# Fitting a nanobody to a polyhydroxyalkanoic acid system family protein

The site on this target, a polyhydroxyalkanoic acid system family protein from Gammaproteobacteria, posed a mixed chemical problem. Its helices presented hydrophobic side chains alongside acidic ones, with an arginine on a nearby strand. A binder had to cover the oily surface without burying those charges unpaired.

Target sequence: MADIQLSKSHQMTQQEARSKVDELTQQLETDLGLSTKWLDDNRLSFERSGAKGLITLQEQQVTVEVKLGFLLKAMKGTIEKELEKSLTQAFS

Starting nanobody: QVQLQESGGGLVQAGGSLRLSCAASGRTSDIIITGWFRQAPGKEREFVAAVTGDGRRTYNADSVKGRFTISRDNAKNTVSLQMNSLKPEDTAVYYCAALVNSPRYLMGDIYWGQGTQVTVSS

Computed backbone of the complex, before any changes:
Amino acid sequence: MADIQLSKSHQMTQQEARSKVDELTQQLETDLGLSTKWLDDNRLSFERSGAKGLITLQEQQVTVEVKLGFLLKAMKGTIEKELEKSLTQAFS
Amino acid sequence: QVQLQESGGGLVQAGGSLRLSCAASGRTSDIIITGWFRQAPGKEREFVAAVTGDGRRTYNADSVKGRFTISRDNAKNTVSLQMNSLKPEDTAVYYCAALVNSPRYLMGDIYWGQGTQVTVSS
Repeated sequence: MADIQLSKSHQMTQQEARSKVDELTQQLETDLGLSTKWLDDNRLSFERSGAKGLITLQEQQVTVEVKLGFLLKAMKGTIEKELEKSLTQAFS
Repeated sequence: QVQLQESGGGLVQAGGSLRLSCAASGRTSDIIITGWFRQAPGKEREFVAAVTGDGRRTYNADSVKGRFTISRDNAKNTVSLQMNSLKPEDTAVYYCAALVNSPRYLMGDIYWGQGTQVTVSS
């Protein structure tokens, strides 16, 4: 079960949306300390000590899911706010 | 940066007690929460107990509630885990970990100790 689940609609092609996810990954790595890896054309995983996550691209929607270890659950609200801000900046 | 060193592990008979300690050094004023985790052979590391940096709030996993007590000594930058009524299933390597404020990352940083073995014989 994810501790954080965010969605944003989009009207991009898959190629455009994938480019936006790549821009988002730079921000995630720089600001949150996450490492990222594409699993296939539509899914990107990310992780660091204490957190794992998945970005899923769909035709008109992008979804971000994060599972937090105990220590980072105390910061869930802060993490969710920053992720939502980053997702909105990349998609819309 | 924060360094964590566990101590107090060992061999004990079921029903016995041990007290683990986690000494922190470095930027200890930036610690948000310190916790104990444990990992038995072939299992994933699991949460045991945690205490906030100011010592005011504590958390325990259900499996150890009523038997383990976590506490913080601010003067010594030490977090302790008093383990009573030990059972063979408590056998594991116990790790201290701390979440620390970071100027670079909004989620902070997590530092881990090296672990201390606790073995509970039947």

All structures and outcomes here were predictions, with no experimental measurements behind them. Numbering runs sequentially along each chain rather than by an antibody scheme, and residues belong to the binder unless marked as the target's. Each step modified the best design so far, the incumbent, and was compared with it.

## CDR3 and the patch around target Phe70

Step 1 made Tyr105Met/Leu106Asn/Asp109Asn in CDR3. Tyr105 had rested on target Leu32 and Gly33, Leu106 had touched target Glu82 and shared a backbone hydrogen bond with target Asp31, and Asp109 had grazed target Arg48. Introducing these substitutions lowered predicted affinity. No reliable pose emerged, though losing aromatic and aliphatic surface may have contributed.

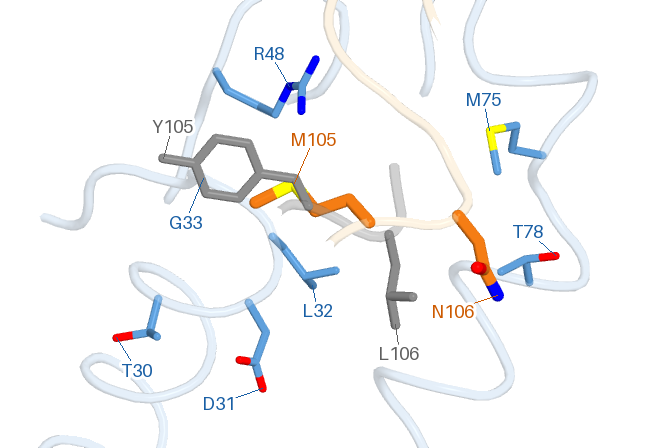
Leu106Asn and Tyr105Met overlaid on the earlier pose, with old side chains gray, new ones orange and target residues, including Asp31, Leu32 and Gly33, blue. These views use one predicted model apiece and draw its polar contacts as dashes; a bond that most other predictions lack is treated as absent in the text.

Step 2, Ala50Phe/Tyr59Trp/Leu99Phe/Leu106Tyr, enlarged two CDR2 residues lying against target Phe70, along with Leu99, against target Leu71 and Leu72, and Leu106, beside target Glu82. In this variant, the binder's modelled hold was far weaker. Its placement was uncertain; so much aromatic bulk plausibly crowded the interface.

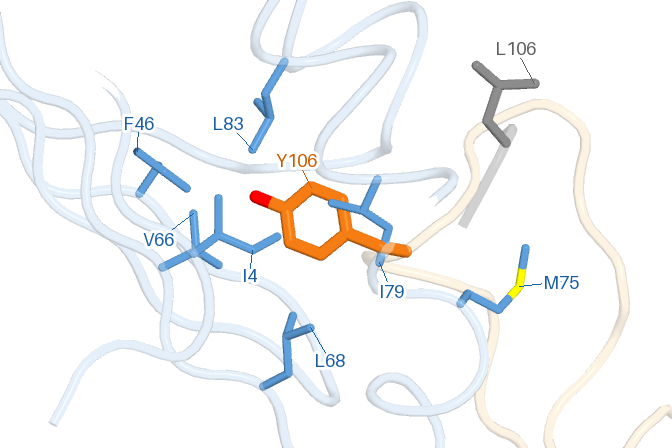
Leu106Tyr superimposed on the earlier pose, with target Met75, Ile79 and Leu83.

Step 3 was Gly35Asn/Ala50Gln/Arg104Ala. Ala50 had met target Phe70, while CDR1's Gly35 had brushed target Leu71, and Arg104 target Thr30 and Asp31. With these introduced, the computed verdict was severe impairment. The new contacts were unresolved, but larger polar groups probably suited the hydrophobic patch poorly.

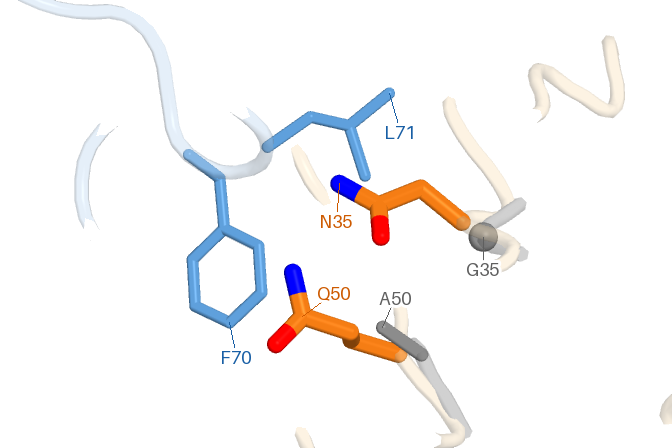
Ala50Gln and Gly35Asn placed on the earlier pose, with target Phe70 and Leu71.

Step 4, Leu99Tyr/Leu106Pro, replaced the leucine contacting target Leu71 and Leu72 and the one contacting target Asp31 and Glu82. Per the model, the pair probably impaired recognition greatly. No dependable pose resulted. Tyrosine may have been too large or polar for position 99, although its effect was not isolated.

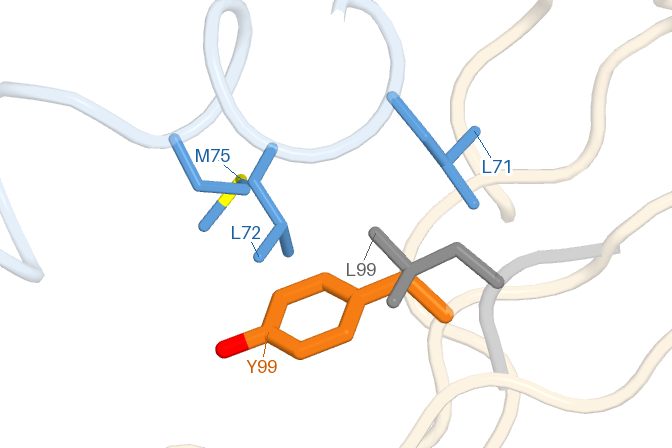
Leu99Tyr with target Leu71, Leu72 and Met75.

Step 5 combined Ala50Ile/Met107Val. Ala50 had adjoined target Phe70, and Met107 had reached among target Leu32, Leu34, Arg48 and Ile79. The computed call on binding was unfavorable. The complex could not be placed confidently, but valine may have lacked reach, or isoleucine room.

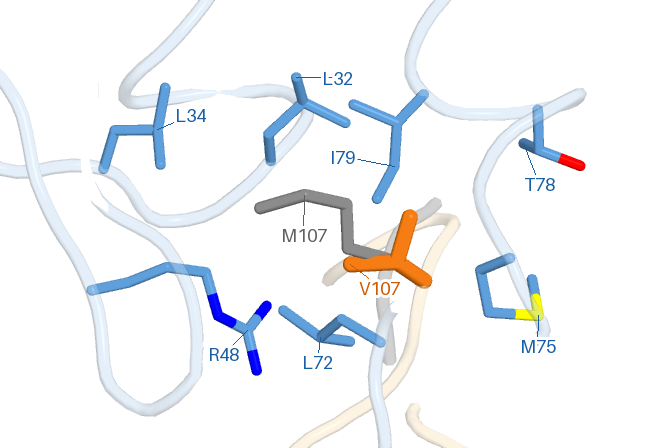
Met107Val with target Leu32, Leu34, Arg48 and Ile79.

## CDR1 and the target's helical face

Step 6 made Ile32Asp/Ile33Thr/Leu106Val. In CDR1, Ile32 had skimmed target Met75 and Ile33 had leaned on target Leu71; Leu106 had engaged target Asp31 and Glu82. Predicted affinity stood above the incumbent's, and all three substitutions were carried forward. Asp32 made no lasting contact, Thr33 stayed on target Leu71, and Val106 traded the leucine's contacts for target Thr78. A compact residue at 106 may have fitted better.

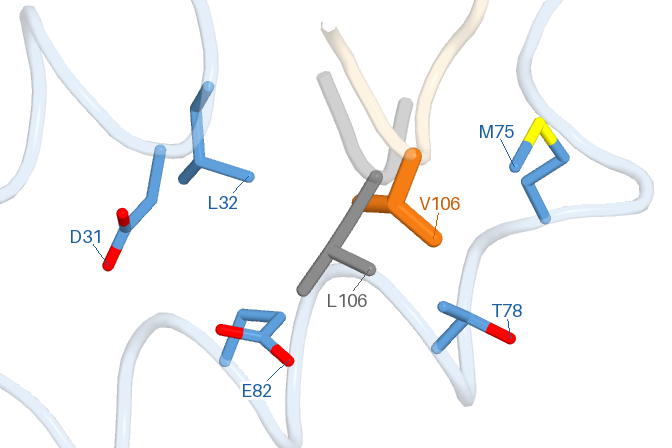
Leu106Val with target Asp31, Thr78 and Glu82.

Step 7, Asp32Ile/Thr33Arg, reverted the unengaged aspartate and replaced the threonine on target Leu71. Introducing them raised predicted affinity, making this the incumbent. Ile32 again grazed target Met75, Arg33 lay against target Ala74, and Val106 additionally reached target Glu82. Arginine's long chain and the restored hydrophobic group could each have helped.

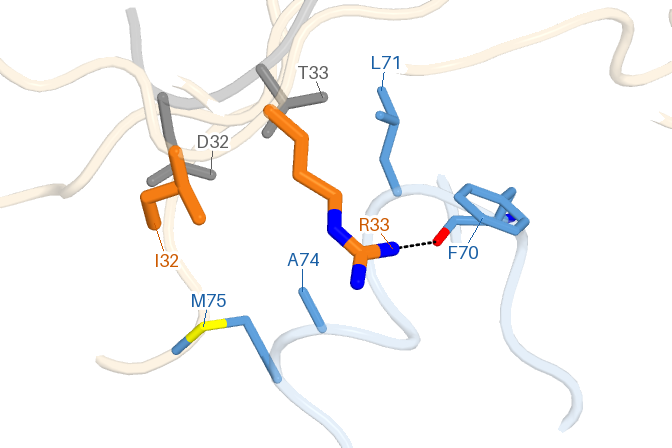
Thr33Arg and Asp32Ile with target Phe70, Leu71, Ala74 and Met75.

Step 8 was Arg33Leu/Gly35Phe/Tyr105Asn. Arg33 had touched target Ala74, Gly35 had just reached target Leu71, and Tyr105 had covered target Asp31, Leu32 and Gly33. This variant's modelled hold was weaker. In a changed pose, Phe35 met target Leu71, Leu72 and Met75, but Leu33 only brushed target Leu72 and Asn105 disengaged. The new packing apparently did not repay the losses.

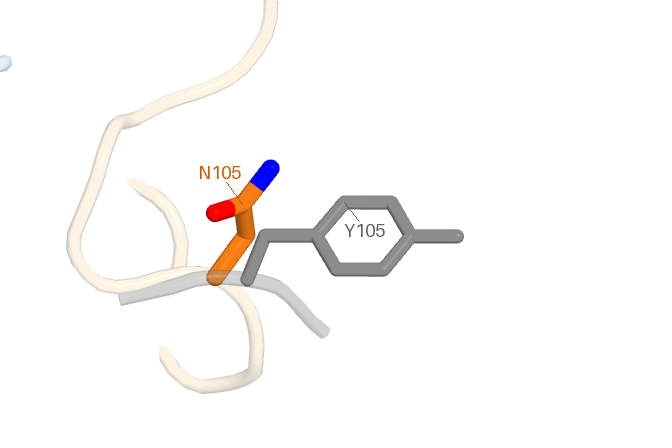
Tyr105Asn, with the old binder laid onto the new pose and no target residue near enough to draw.

Step 9, Arg33Ser/Ala50Gln/Tyr59Leu/Asp109Ile, altered the contact with target Ala74, both CDR2 contacts with target Phe70 and a glancing one with target Arg48. Once these were introduced, the predicted verdict was severe impairment. Leu59 kept target Phe70, but the other new residues made only marginal contact. Val106 also lost target Thr78, and Met107 lost a contact with target Leu72, suggesting a general loosening.

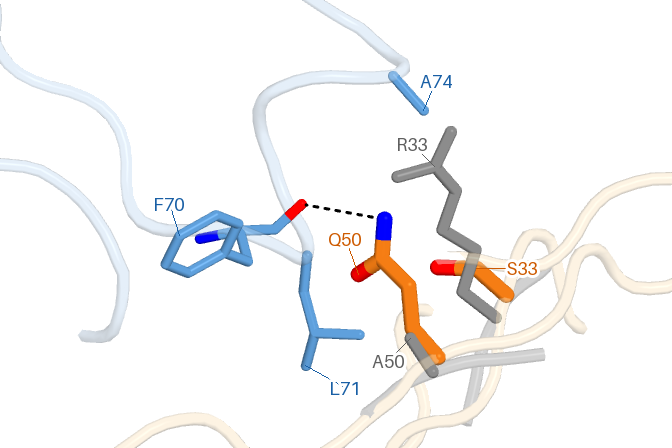
Arg33Ser and Ala50Gln with target Phe70, Leu71 and Ala74.

## CDR3 and the surface around target Leu32

Step 10 made Thr34Pro/Ala50Gln/Leu99Ile/Tyr105Glu. Thr34 had lacked a steady partner, whereas Ala50 had met target Phe70, Leu99 target Leu71, and Tyr105 target Asp31 through Gly33. Per the model, recognition probably suffered greatly. No trustworthy pose showed why, though glutamate near target Asp31 could have caused repulsion.

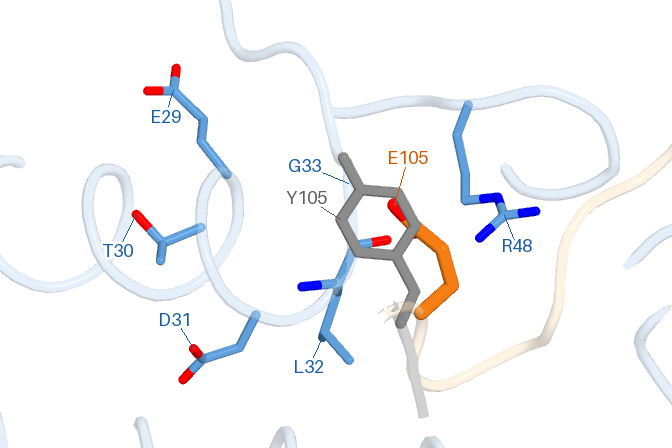
Tyr105Glu overlaid on the earlier pose, with target Asp31, Leu32 and Gly33.

Step 11 was Arg56Gly/Ala98Phe/Asn101Pro/Val106Pro. Arg56 in CDR2 and Asn101 in CDR3 had made no stable contact, Ala98 had grazed target Leu71, and Val106 had touched target Thr78 and Glu82. The computed call was favorable, and this became the incumbent. Pro106 sat against target Leu32 and Glu82, and Ile32 settled onto target Met75, while Gly56, Phe98 and Pro101 had no steady target partners. The prolines may have stiffened CDR3 usefully. Pro106 had also appeared in step 4, so its accompanying residues evidently mattered.

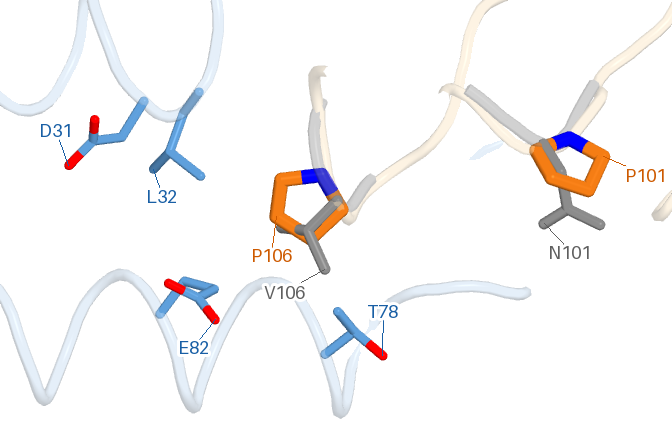
Val106Pro and Asn101Pro with target Leu32, Thr78 and Glu82.

Step 12 tried Gly35Phe/Tyr105Thr/Pro106His/Ile110Thr. Gly35 had skimmed target Leu71, Tyr105 and Pro106 had shared target Leu32, and Ile110 had covered target Leu71 and Leu72. Introducing the set sharply lowered predicted affinity. The binding geometry was uncertain, but the threonines probably offered too little hydrophobic surface.

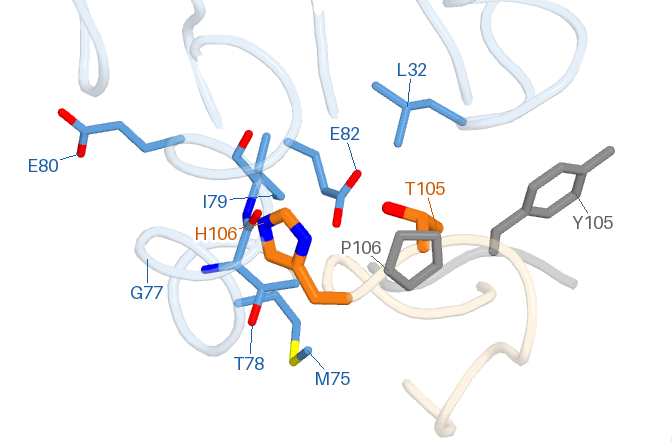
Pro106His and Tyr105Thr superimposed on the earlier pose, with target Leu32, Thr78 and Glu82.

Step 13, Tyr59Trp/Met107Leu, exchanged the ring on target Phe70 and the methionine among target Leu32, Arg48, Leu72 and Ile79. This variant's predicted hold was weaker. Trp59 retained target Phe70, while Leu107 kept those partners except target Leu72. Methionine's flexible, unbranched chain perhaps reached further, though tryptophan could also have been responsible.

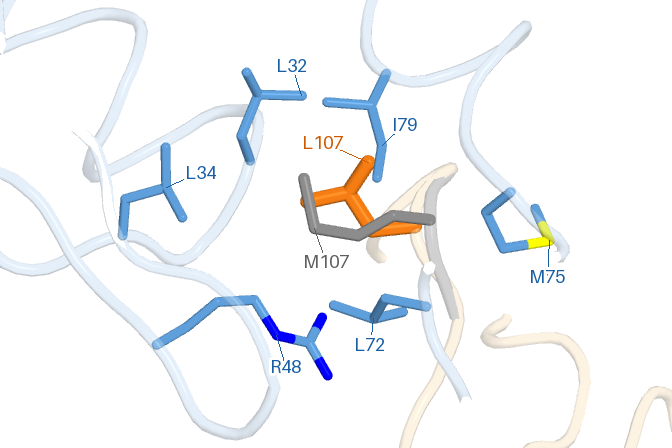
Met107Leu with target Leu32, Arg48, Leu72 and Ile79.

Step 14, Gly35Arg/Tyr105Leu, changed the glycine bordering target Leu71 and the tyrosine across target Asp31, Leu32 and Gly33. With both introduced, the computed verdict was a large impairment. No clear pose emerged; a bulky charge beside target Leu71 and the missing ring were both plausible causes.

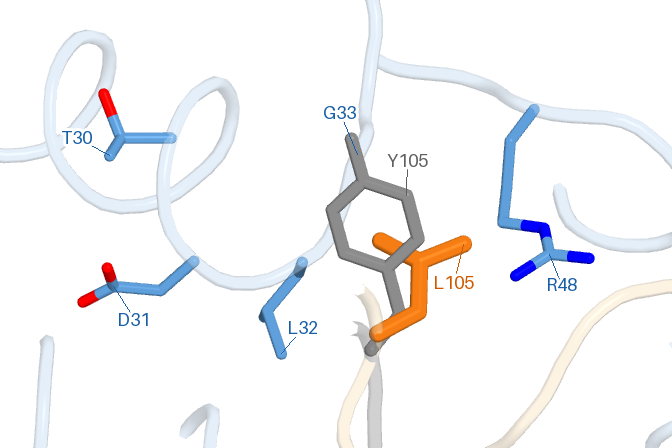
Tyr105Leu placed on the earlier pose, with target Asp31, Leu32 and Gly33.

Step 15 made Leu99Val/Arg104His/Tyr105Ile/Asp109Thr. Leu99 had pressed on target Leu71 and Leu72, and Tyr105 on target Asp31 through Gly33; Arg104 had brushed target Thr30 and Asp31, and Asp109 target Arg48. Per the model, recognition was probably much impaired. Contacts could not be assigned, but shorter branched side chains may have left gaps.

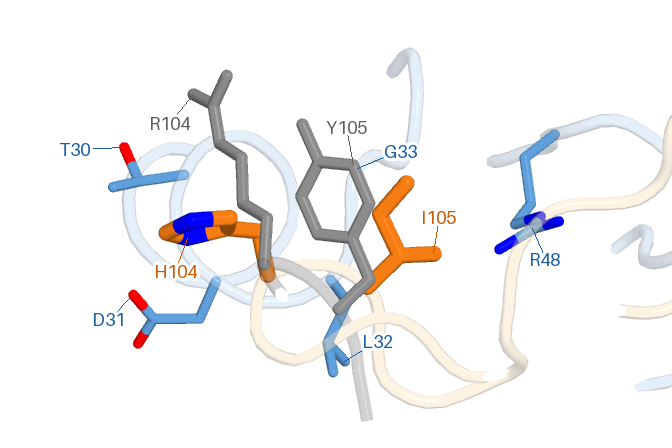
Tyr105Ile and Arg104His overlaid on the earlier pose, with target Thr30, Asp31 and Leu32.

## The contacts of positions 33 and 107

Step 16 was Arg33Leu/Tyr59Phe/Pro106Val/Met107Arg. In the incumbent, Arg33 hydrogen-bonded to the backbone of target Phe70 and lay along target Phe70, Leu71 and Ala74. Tyr59 also met target Phe70, while Pro106 and Met107 shared target Leu32. Expected affinity stood far below the incumbent's. No reliable pose resulted, but leucine's side chain could not donate that bond, and Arg107 likely brought charge among hydrophobic residues near target Arg48.

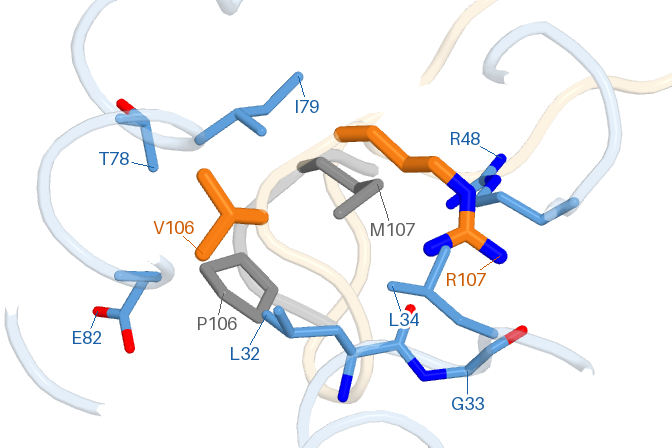
Pro106Val and Met107Arg laid onto the earlier pose, with target Leu32, Arg48 and Glu82.

Step 17, Arg33Ile/Thr34Met/Pro101Ala/Met107Phe, replaced the arginine bonded to target Phe70, a threonine grazing target Leu71, an unengaged proline, and the methionine spanning target Leu32, Arg48, Leu72 and Ile79. Introducing them greatly lowered predicted affinity. Ile33 retained only target Leu71, Met34 and Ala101 made no steady contact, and Phe107 gained target Glu82 but lost target Arg48 and Leu72. Losses in both loops probably contributed.

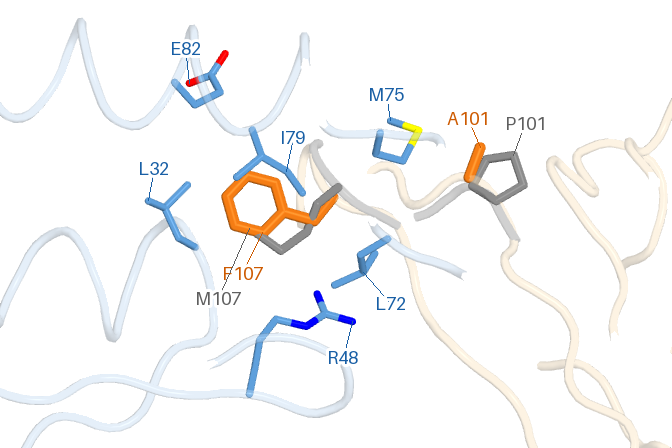
Met107Phe and Pro101Ala with target Leu32, Ile79 and Glu82.

## The whole interface

The best design came from step 11 and differed from the start by Ile33Arg/Arg56Gly/Ala98Phe/Asn101Pro/Leu106Pro. It was predicted to bind far better than the starting nanobody, with moderate confidence in its interface.

Final sequence: QVQLQESGGGLVQAGGSLRLSCAASGRTSDIIRTGWFRQAPGKEREFVAAVTGDGGRTYNADSVKGRFTISRDNAKNTVSLQMNSLKPEDTAVYYCAFLVPSPRYPMGDIYWGQGTQVTVSS

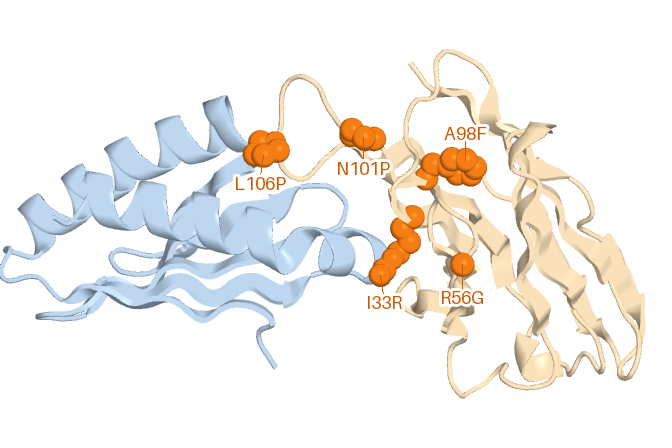
The final complex, with the target pale blue, the binder pale orange and side chains differing from the start as orange spheres.

The predictions favored hydrophobic cover over two neighboring patches. Phe47, a small Ala50 and Tyr59 surrounded target Phe70, while Phe37 met target Leu71, and aliphatic Leu99 and Ile110 covered target Leu71 and Leu72. Around target Leu32, the favored combination was aromatic Tyr105, compact Pro106 and long, flexible Met107. Ile32 added packing against target Met75. Hydrogen bonds ran from Arg33 to the backbone of target Phe70, from the Gly108 backbone to target Arg48, and from Trp112 to target Ser49.

Because substitutions always came in groups, each positional preference remained an inference. Within that limit, the predictions favored keeping Arg33 and Leu99, and avoiding larger residues at 35 and 50, loss of the ring at 105, and branched, aromatic or charged replacements for Met107.